# Reading a minibinder interface with Gp9 through its substitutions

The target is Gp9, with this sequence: MIIENKGDYVRFLGKVRLVPGTNNIDNEHAEELEQALKHPLNIHLIESDELKVPDNFHQDSSLNDFNATKAALLVKDTFDLGALNEFLAEETTNGNRKTVIDAINKQIESISNPPQEERYVPEEDFGK

The starting minibinder has this sequence: SSRAMRRLAREAERIAEEYVRAVREGGPREVRRARRRALRGVKRFLERNPDADEILREIIMEGLIDSITFNTVMNFLHEYIASQ

Here is the predicted structure of the unmutated complex.
Amino acid sequence: MIIENKGDYVRFLGKVRLVPGTNNIDNEHAEELEQALKHPLNIHLIESDELKVPDNFHQDSSLNDFNATKAALLVKDTFDLGALNEFLAEETTNGNRKTVIDAINKQIESISNPPQEERYVPEEDFGK
Amino acid sequence: SSRAMRRLAREAERIAEEYVRAVREGGPREVRRARRRALRGVKRFLERNPDADEILREIIMEGLIDSITFNTVMNFLHEYIASQ
Repeated sequence: MIIENKGDYVRFLGKVRLVPGTNNIDNEHAEELEQALKHPLNIHLIESDELKVPDNFHQDSSLNDFNATKAALLVKDTFDLGALNEFLAEETTNGNRKTVIDAINKQIESISNPPQEERYVPEEDFGK
Repeated sequence: SSRAMRRLAREAERIAEEYVRAVREGGPREVRRARRRALRGVKRFLERNPDADEILREIIMEGLIDSITFNTVMNFLHEYIASQ
């Protein structure tokens, strides 16, 4: 199932570890996730848009449940190589959408060979 | 060492305890007070442990604190860091 941690640090729902960005969580955790979300502090994370969870944890949700545009956005927000490899396997087997596969491979490459940090250059803020 | 990790785990629990209780059982005044005390607690924790984020990750991975404590302390820690 797809769970988004929109923060920039690790969070937990019960014993389920959520890294920053998109997480691919096994459905065996569905009951634990439901119990964890009974706590007011965890409900607050959902309500404040710090976490995004599926409506039903007992459904086997995947990247293929999203259109190609949304799927590519979720991939670009994925920093776990294990999750990206799972997404690649699922997409090549089920959806086989070229745009999604290309986004996954590009994201894997970006993490494995990160671009050099650009030097900050002061310039006027254009209201684009 | 595991003795040092258990001490830091108890400190993390103390930082979160009042805030967690205030959210579950208290009113807005108790939550505001507990928030201020939690922020002071993470400030002190970070001053004594510059690698606080990594230490807290090790503590929860060893099962020494629960996820509510971890998330609470991590949220206040990063809020404090962002305010600097």

Every structure and outcome here is computed rather than measured, with each effect drawn from a comparison of predicted interfaces.

## 1. Isoleucine 60 to tyrosine and histidine 78 to isoleucine

The starting design is the first incumbent, against which mutants are compared. Its Ile60, in helix 3, rests on target Phe12, and its His78, in helix 4, on target Tyr9. In the prediction, these substitutions render the binder less potent.

The mutant has no reliable placement on Gp9. Both substitutions alter the partner of an aromatic ring, and either could be responsible. The incumbent stays.

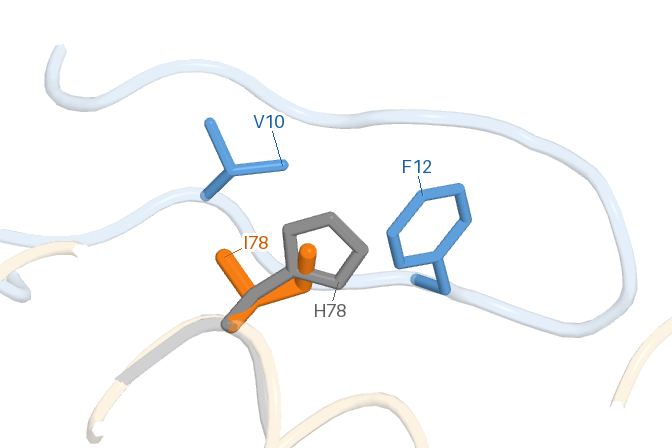
Histidine 78 to isoleucine near target Val10 and Phe12, with the old binder overlaid on the new pose, the old side chain gray, the new one orange and target residues blue. Throughout, dashed lines are the polar contacts of just the one model drawn; the discussion ignores those that don't recur across predictions.

## 2. Serine 67 to glycine

Binder Ser67, in helix 4, lies against target Phe12 and Gly14 and hydrogen-bonds to the Gly14 backbone. With glycine here, predicted affinity is retained.

Glycine only grazes those residues and loses the hydrogen bond, which suggests that the serine side chain contributes little. The substitution is not carried forward.

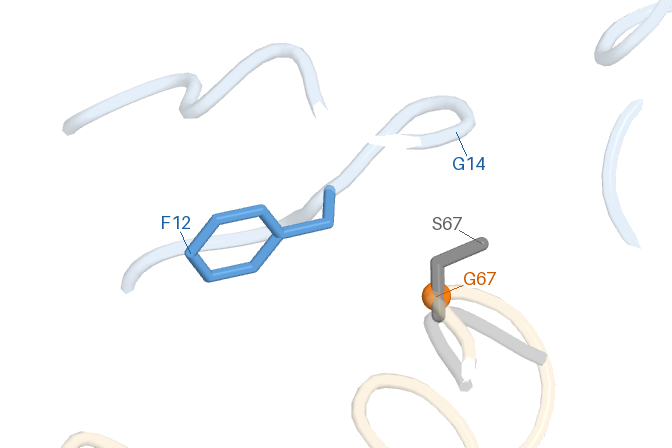
Serine 67 to glycine, beside target Phe12 and Gly14.

## 3. Asparagine 71 to tyrosine

Binder Asn71, in helix 4, contacts target Arg11 and hydrogen-bonds to the backbone of target Phe12, both in a strand. Given a tyrosine, the binder is predicted to bind less readily.

The new pose is uncertain. A small amide suits the exposed backbone of a strand, and a bulky ring probably cannot reproduce that fit.

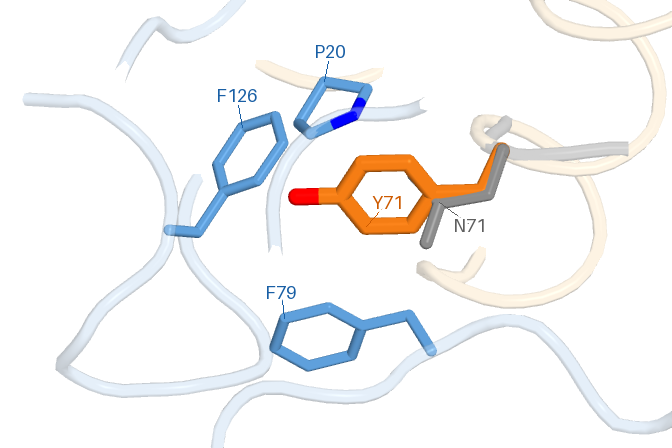
Asparagine 71 to tyrosine, with the old binder overlaid on the new pose and target Pro20, Phe79 and Phe126 drawn.

## 4. Valine 23 to glutamine

Binder Val23, in helix 1, sits against Leu41 on a target helix. Consider glutamine in its place, which worsens modelled binding.

No dependable pose emerges. Valine offers leucine a compact hydrophobic surface, and a longer, polar side chain is probably a poorer partner.

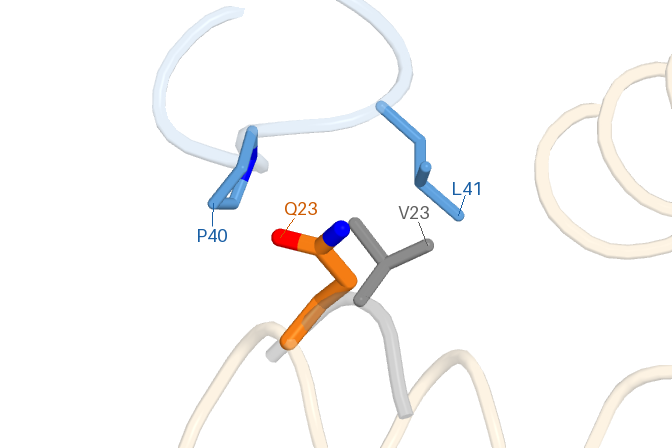
Valine 23 to glutamine, with target Pro40 and Leu41.

## 5. Isoleucine 68 to valine

Binder Ile68, in helix 4, leans on His39 in a target loop. Shortening it to valine renders the binder less potent in the prediction.

The mutant's contacts cannot be read with confidence. Valine keeps the branched shape but is one carbon smaller, so the extra reach of isoleucine may matter.

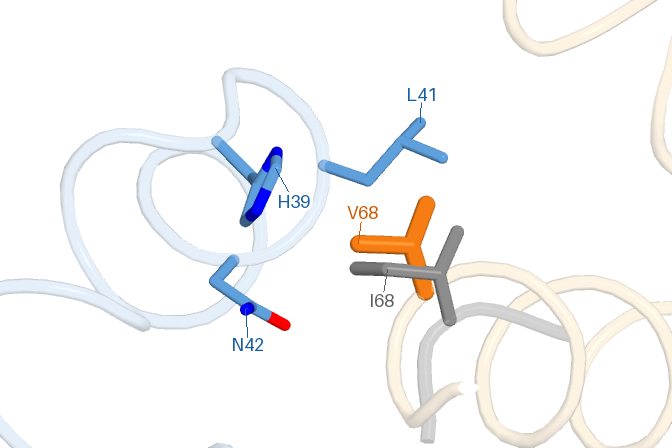
Isoleucine 68 to valine, with target His39, Leu41 and Asn42.

## 6. Arginine 24 to histidine and asparagine 71 to phenylalanine

Binder Arg24, in helix 1, only brushes target His39, while binder Asn71 meets target Arg11 and bonds to the Phe12 backbone. With both replaced, predicted affinity falls below the incumbent's.

The pose is unresolved. Phenylalanine cannot supply the amide's hydrogen bond, which fits the tyrosine result, but the histidine may share the blame.

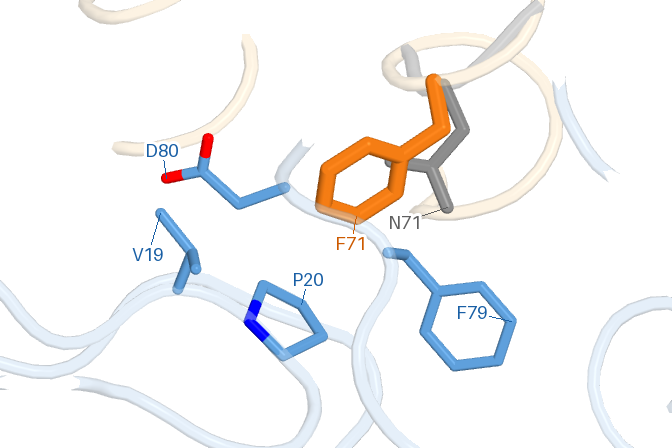
Asparagine 71 to phenylalanine, with the old binder overlaid on the new pose and target Val19, Pro20, Phe79 and Asp80 drawn.

## 7. Isoleucine 60 to tryptophan and threonine 72 to isoleucine

Binder Ile60 contacts target Phe12, and binder Thr72, in helix 4, scarcely reaches target Leu41. Carrying both substitutions, the binder is expected to bind less readily.

There is no trustworthy pose to inspect. Both mutants with a large ring at position 60 fare worse, hinting at limited room beside Phe12, though neither isolates that substitution.

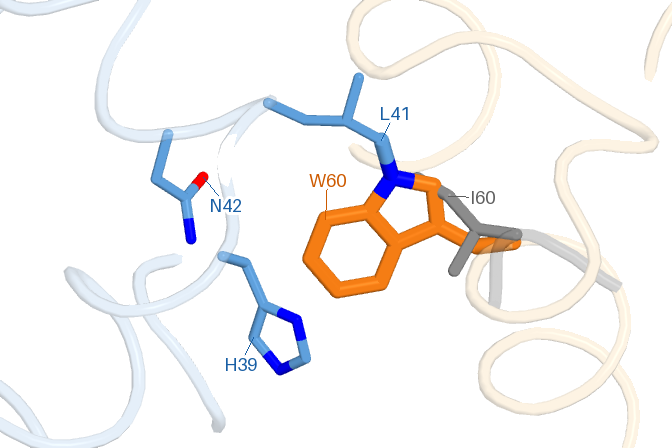
Isoleucine 60 to tryptophan, with the old binder overlaid on the new pose and target His39, Leu41 and Asn42 drawn.

## 8. Asparagine 75 to aspartate

Binder Asn75, in helix 4, rests against target Tyr9 and hydrogen-bonds to it. Consider aspartate here, which greatly improves predicted binding.

Asp75 keeps those interactions and adds a salt bridge to target Arg11. The gain likely comes from adding a complementary charge with almost no change in shape. This mutant becomes the incumbent.

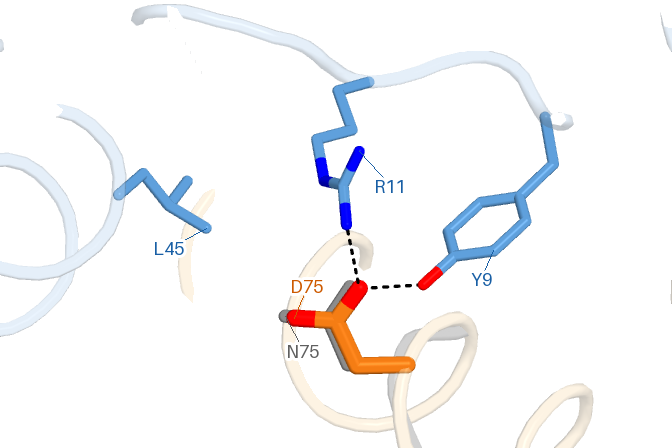
Asparagine 75 to aspartate, with target Tyr9, Arg11 and Leu45.

## 9. Serine 67 to threonine

Binder Ser67 touches target Phe12 and Gly14 and bonds to the latter's backbone. Threonine renders the binder neither more nor less potent in the prediction.

Thr67 preserves these contacts. Elsewhere, binder Tyr19 gains contact with target Leu41, while binder Arg57, Met61 and Ile68 lose their packing against target Val10, Phe12 and Leu41, respectively. The extra methyl group seems tolerated without net benefit, and serine stays.

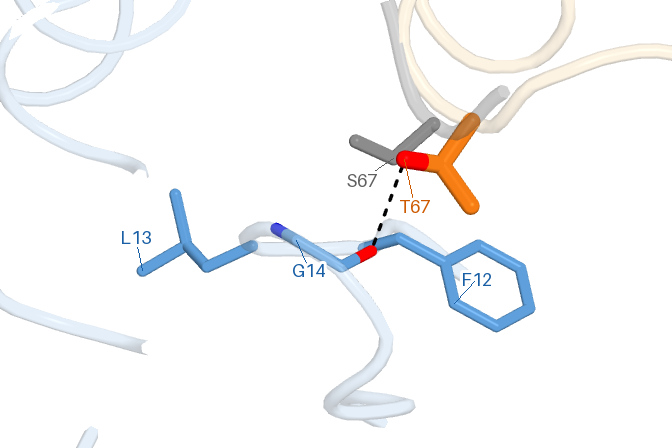
Serine 67 to threonine, with target Phe12, Leu13 and Gly14.

## 10. Valine 20 to isoleucine

Binder Val20, in helix 1, lies against target Leu41. With isoleucine, computed affinity stays about level with the incumbent's.

Ile20 only skims target His39 and Leu41, and binder Ile68 loses its packing against Leu41. The added carbon apparently brings no closer fit, and valine stays.

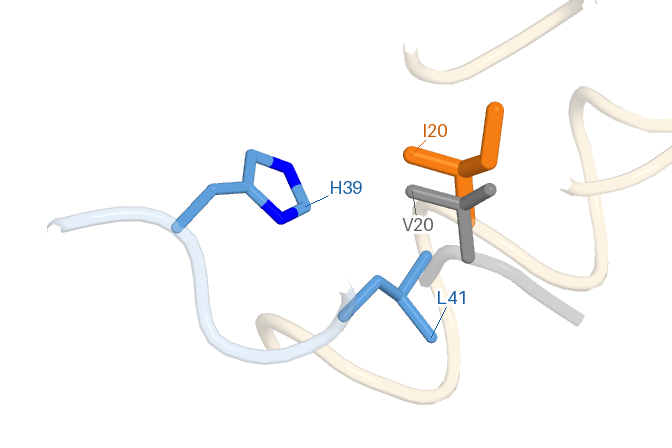
Valine 20 to isoleucine, with target His39 and Leu41.

## 11. Asparagine 71 to aspartate

Binder Asn71 sits against target Arg11 and bonds to the Phe12 backbone. With aspartate instead, the binder is predicted to bind far less readily.

The mutant cannot be placed confidently. Aspartate matches asparagine in size, but its side chain cannot donate a hydrogen bond. The aromatic replacements also remove the amide, so that group is probably what this site needs, even with a positive arginine nearby.

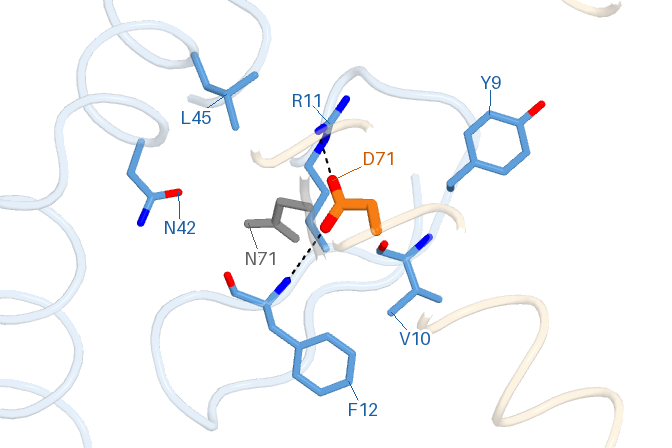
Asparagine 71 to aspartate, with target residues including Arg11, Phe12 and Asn42.

## 12. Phenylalanine 70 to histidine and aspartate 75 to isoleucine

Binder Phe70, in helix 4, covers target Val10 and Phe12. Binder Asp75 bonds to target Tyr9 and pairs with Arg11. Consider replacing both, which sharply worsens predicted binding.

The pose is uncertain. Histidine offers less hydrophobic surface, and isoleucine can form neither the hydrogen bond nor the salt bridge. Either loss could explain the result.

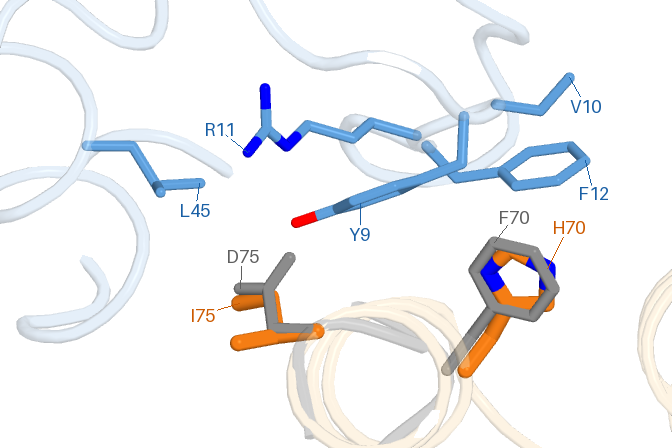
Phenylalanine 70 to histidine and aspartate 75 to isoleucine, with target Tyr9, Val10, Arg11, Phe12 and Leu45.

## 13. Methionine 74 to isoleucine

Binder Met74, in helix 4, presses against target Tyr9. Isoleucine renders the binder far less potent in the prediction.

Ile74 makes no consistent target contact. Binder Phe70, Asn71 and Asp75 also lose their packing against target Val10, Arg11 and Tyr9, respectively, and Asp75 now lies near the like-charged target Glu50. A shorter, branched side chain probably cannot mimic flexible methionine and so shifts how the helix sits.

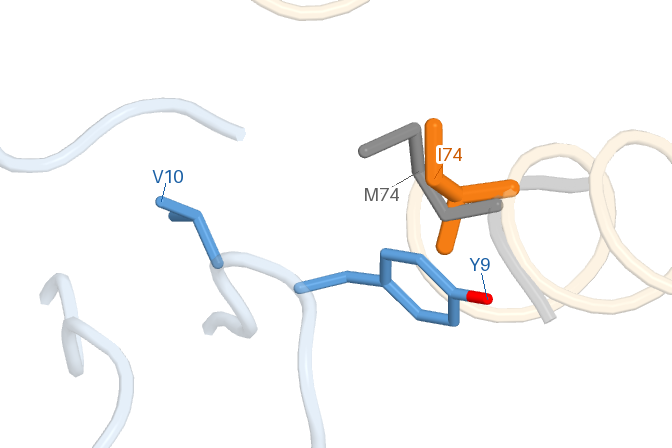
Methionine 74 to isoleucine, with target Tyr9 and Val10.

## 14. Arginine 24 to alanine

Binder Arg24 makes only glancing contact with target His39. With alanine, predicted affinity is diminished relative to the incumbent.

Ala24 settles against target Pro40, and binder Tyr19 against target Leu41. These added contacts do not explain the decline.

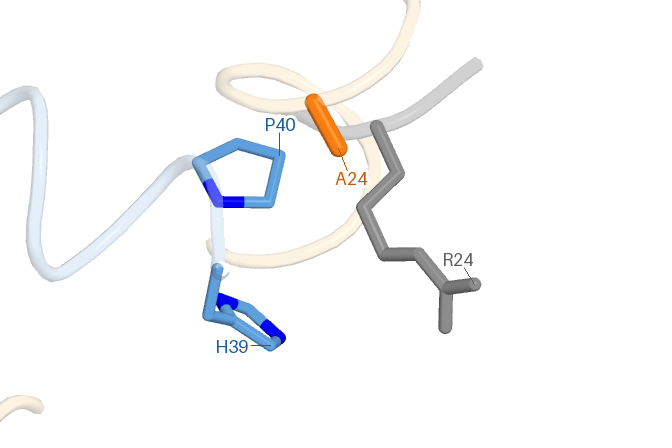
Arginine 24 to alanine, with target His39 and Pro40.

## 15. Arginine 24 to glutamate

The incumbent still has Arg24 at the fringe of target His39. With glutamate there, the binder is predicted to bind more readily.

Glu24 lies against His39 and hydrogen-bonds to it. Binder Val23 gains contact with target Pro40, while binder Val20 and Ile68 loosen from target Leu41. Since removing arginine with alanine does not help, the benefit likely comes from giving the histidine a hydrogen-bond acceptor. This mutant, carrying Glu24 and Asp75, becomes the incumbent.

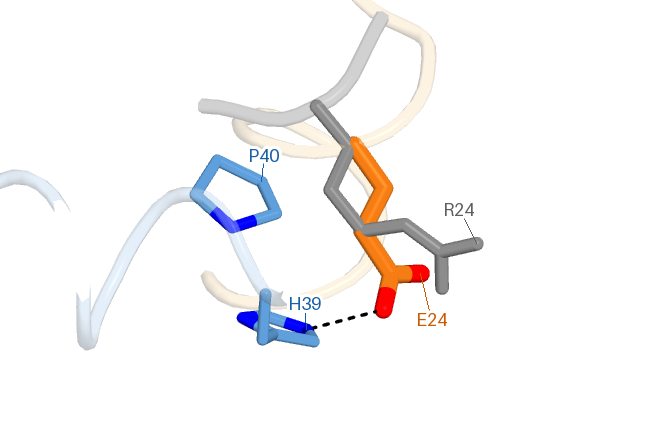
Arginine 24 to glutamate, with target His39 and Pro40.

## 16. Valine 20 to alanine

In this incumbent, binder Val20 only lightly touches target His39 and Leu41. Consider alanine here, which greatly worsens modelled binding.

Ala20 just grazes Leu41, and binder Val23 loses its contact with target Pro40. As isoleucine is tolerated on the previous incumbent, this position may need at least valine's bulk to support the surrounding packing.

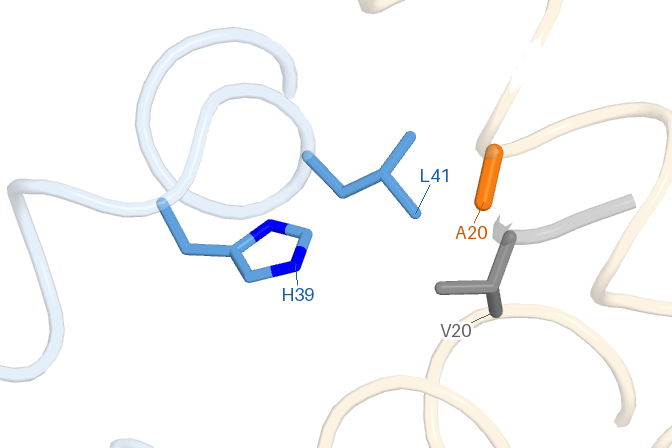
Valine 20 to alanine, with target His39 and Leu41.

## 17. Histidine 78 to isoleucine

Binder His78, which rests on target Tyr9, is now replaced on its own. With isoleucine, the binder is expected to bind far less readily.

Ile78 still contacts Tyr9, but binder Asp75 loses its hydrogen bond to that residue. Histidine may help orient the tyrosine ring for its neighbor.

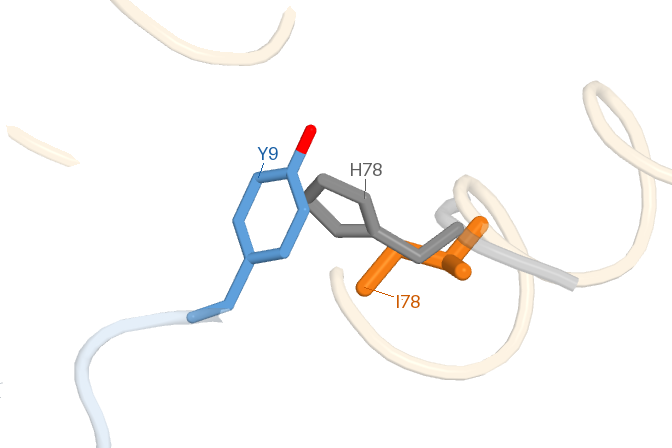
Histidine 78 to isoleucine, with target Tyr9.

## 18. Serine 67 to aspartate and aspartate 75 to lysine

Binder Ser67 touches target Phe12 and bonds to the Gly14 backbone, while binder Asp75 engages target Tyr9 and Arg11. Together, the substitutions render the binder more potent in the prediction.

Asp67 keeps serine's contacts, reaches target Leu13 and hydrogen-bonds to target Asn42. Lys75 only brushes Tyr9, giving up the hydrogen bond and the salt bridge. Binder Asn71 gains a bond to Asn42, and binder Phe70 and Val20 gain packing against target Arg11 and Leu41, respectively. Binder Val23 loses contact with target Pro40.

The new bonds around Asn42 may outweigh the losses at position 75, but neither substitution is tested alone. Both are carried forward.

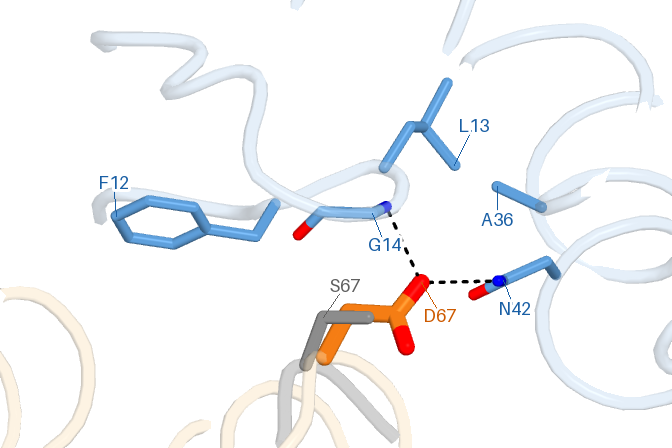
Serine 67 to aspartate, with target Phe12, Leu13, Gly14, Ala36 and Asn42.

## What Gp9 wants from a binder

The best design differs from the start by Glu24, Asp67 and Lys75. It is predicted to bind far better, with a confidently modelled interface.

Its sequence is: SSRAMRRLAREAERIAEEYVRAVEEGGPREVRRARRRALRGVKRFLERNPDADEILREIIMEGLIDDITFNTVMKFLHEYIASQ

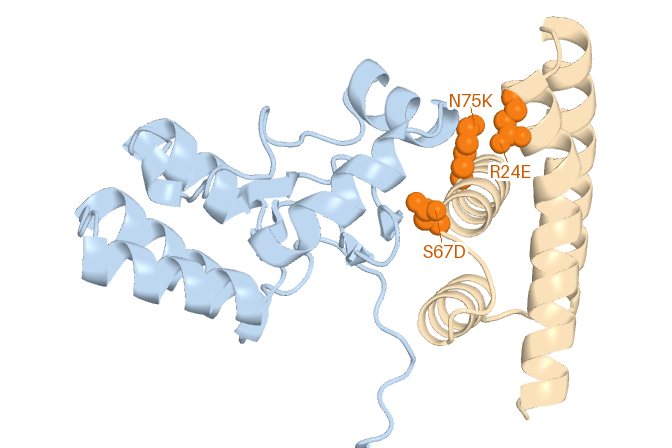
The final complex, with the target pale blue, the binder pale orange and side chains that differ from the start as orange spheres.

The predictions favor a binder whose helix 4 follows target Tyr9 through Gly14. They prefer an amide at binder position 71 for the Phe12 backbone, and flexible Met74 and aromatic His78 against Tyr9. Binder Phe70, Ile60 and Met61 give Phe12 hydrophobic cover, though none is tested alone.

Around target His39 and Leu41, the predictions favor branched hydrophobic residues at binder positions 20, 23 and 68, and glutamate at 24. Aspartate at 75 is favored over asparagine alongside Ser67, yet its salt bridge is dispensable: Asp67 with Lys75 does better still, and these are best kept as a pair.

The predictions argue against aromatic residues or aspartate at binder position 71, isoleucine at 74 or 78, glutamine at 23, alanine at 20 or 24, and valine at 68. Large rings at 60 are suspect too, although that evidence comes only from double mutants.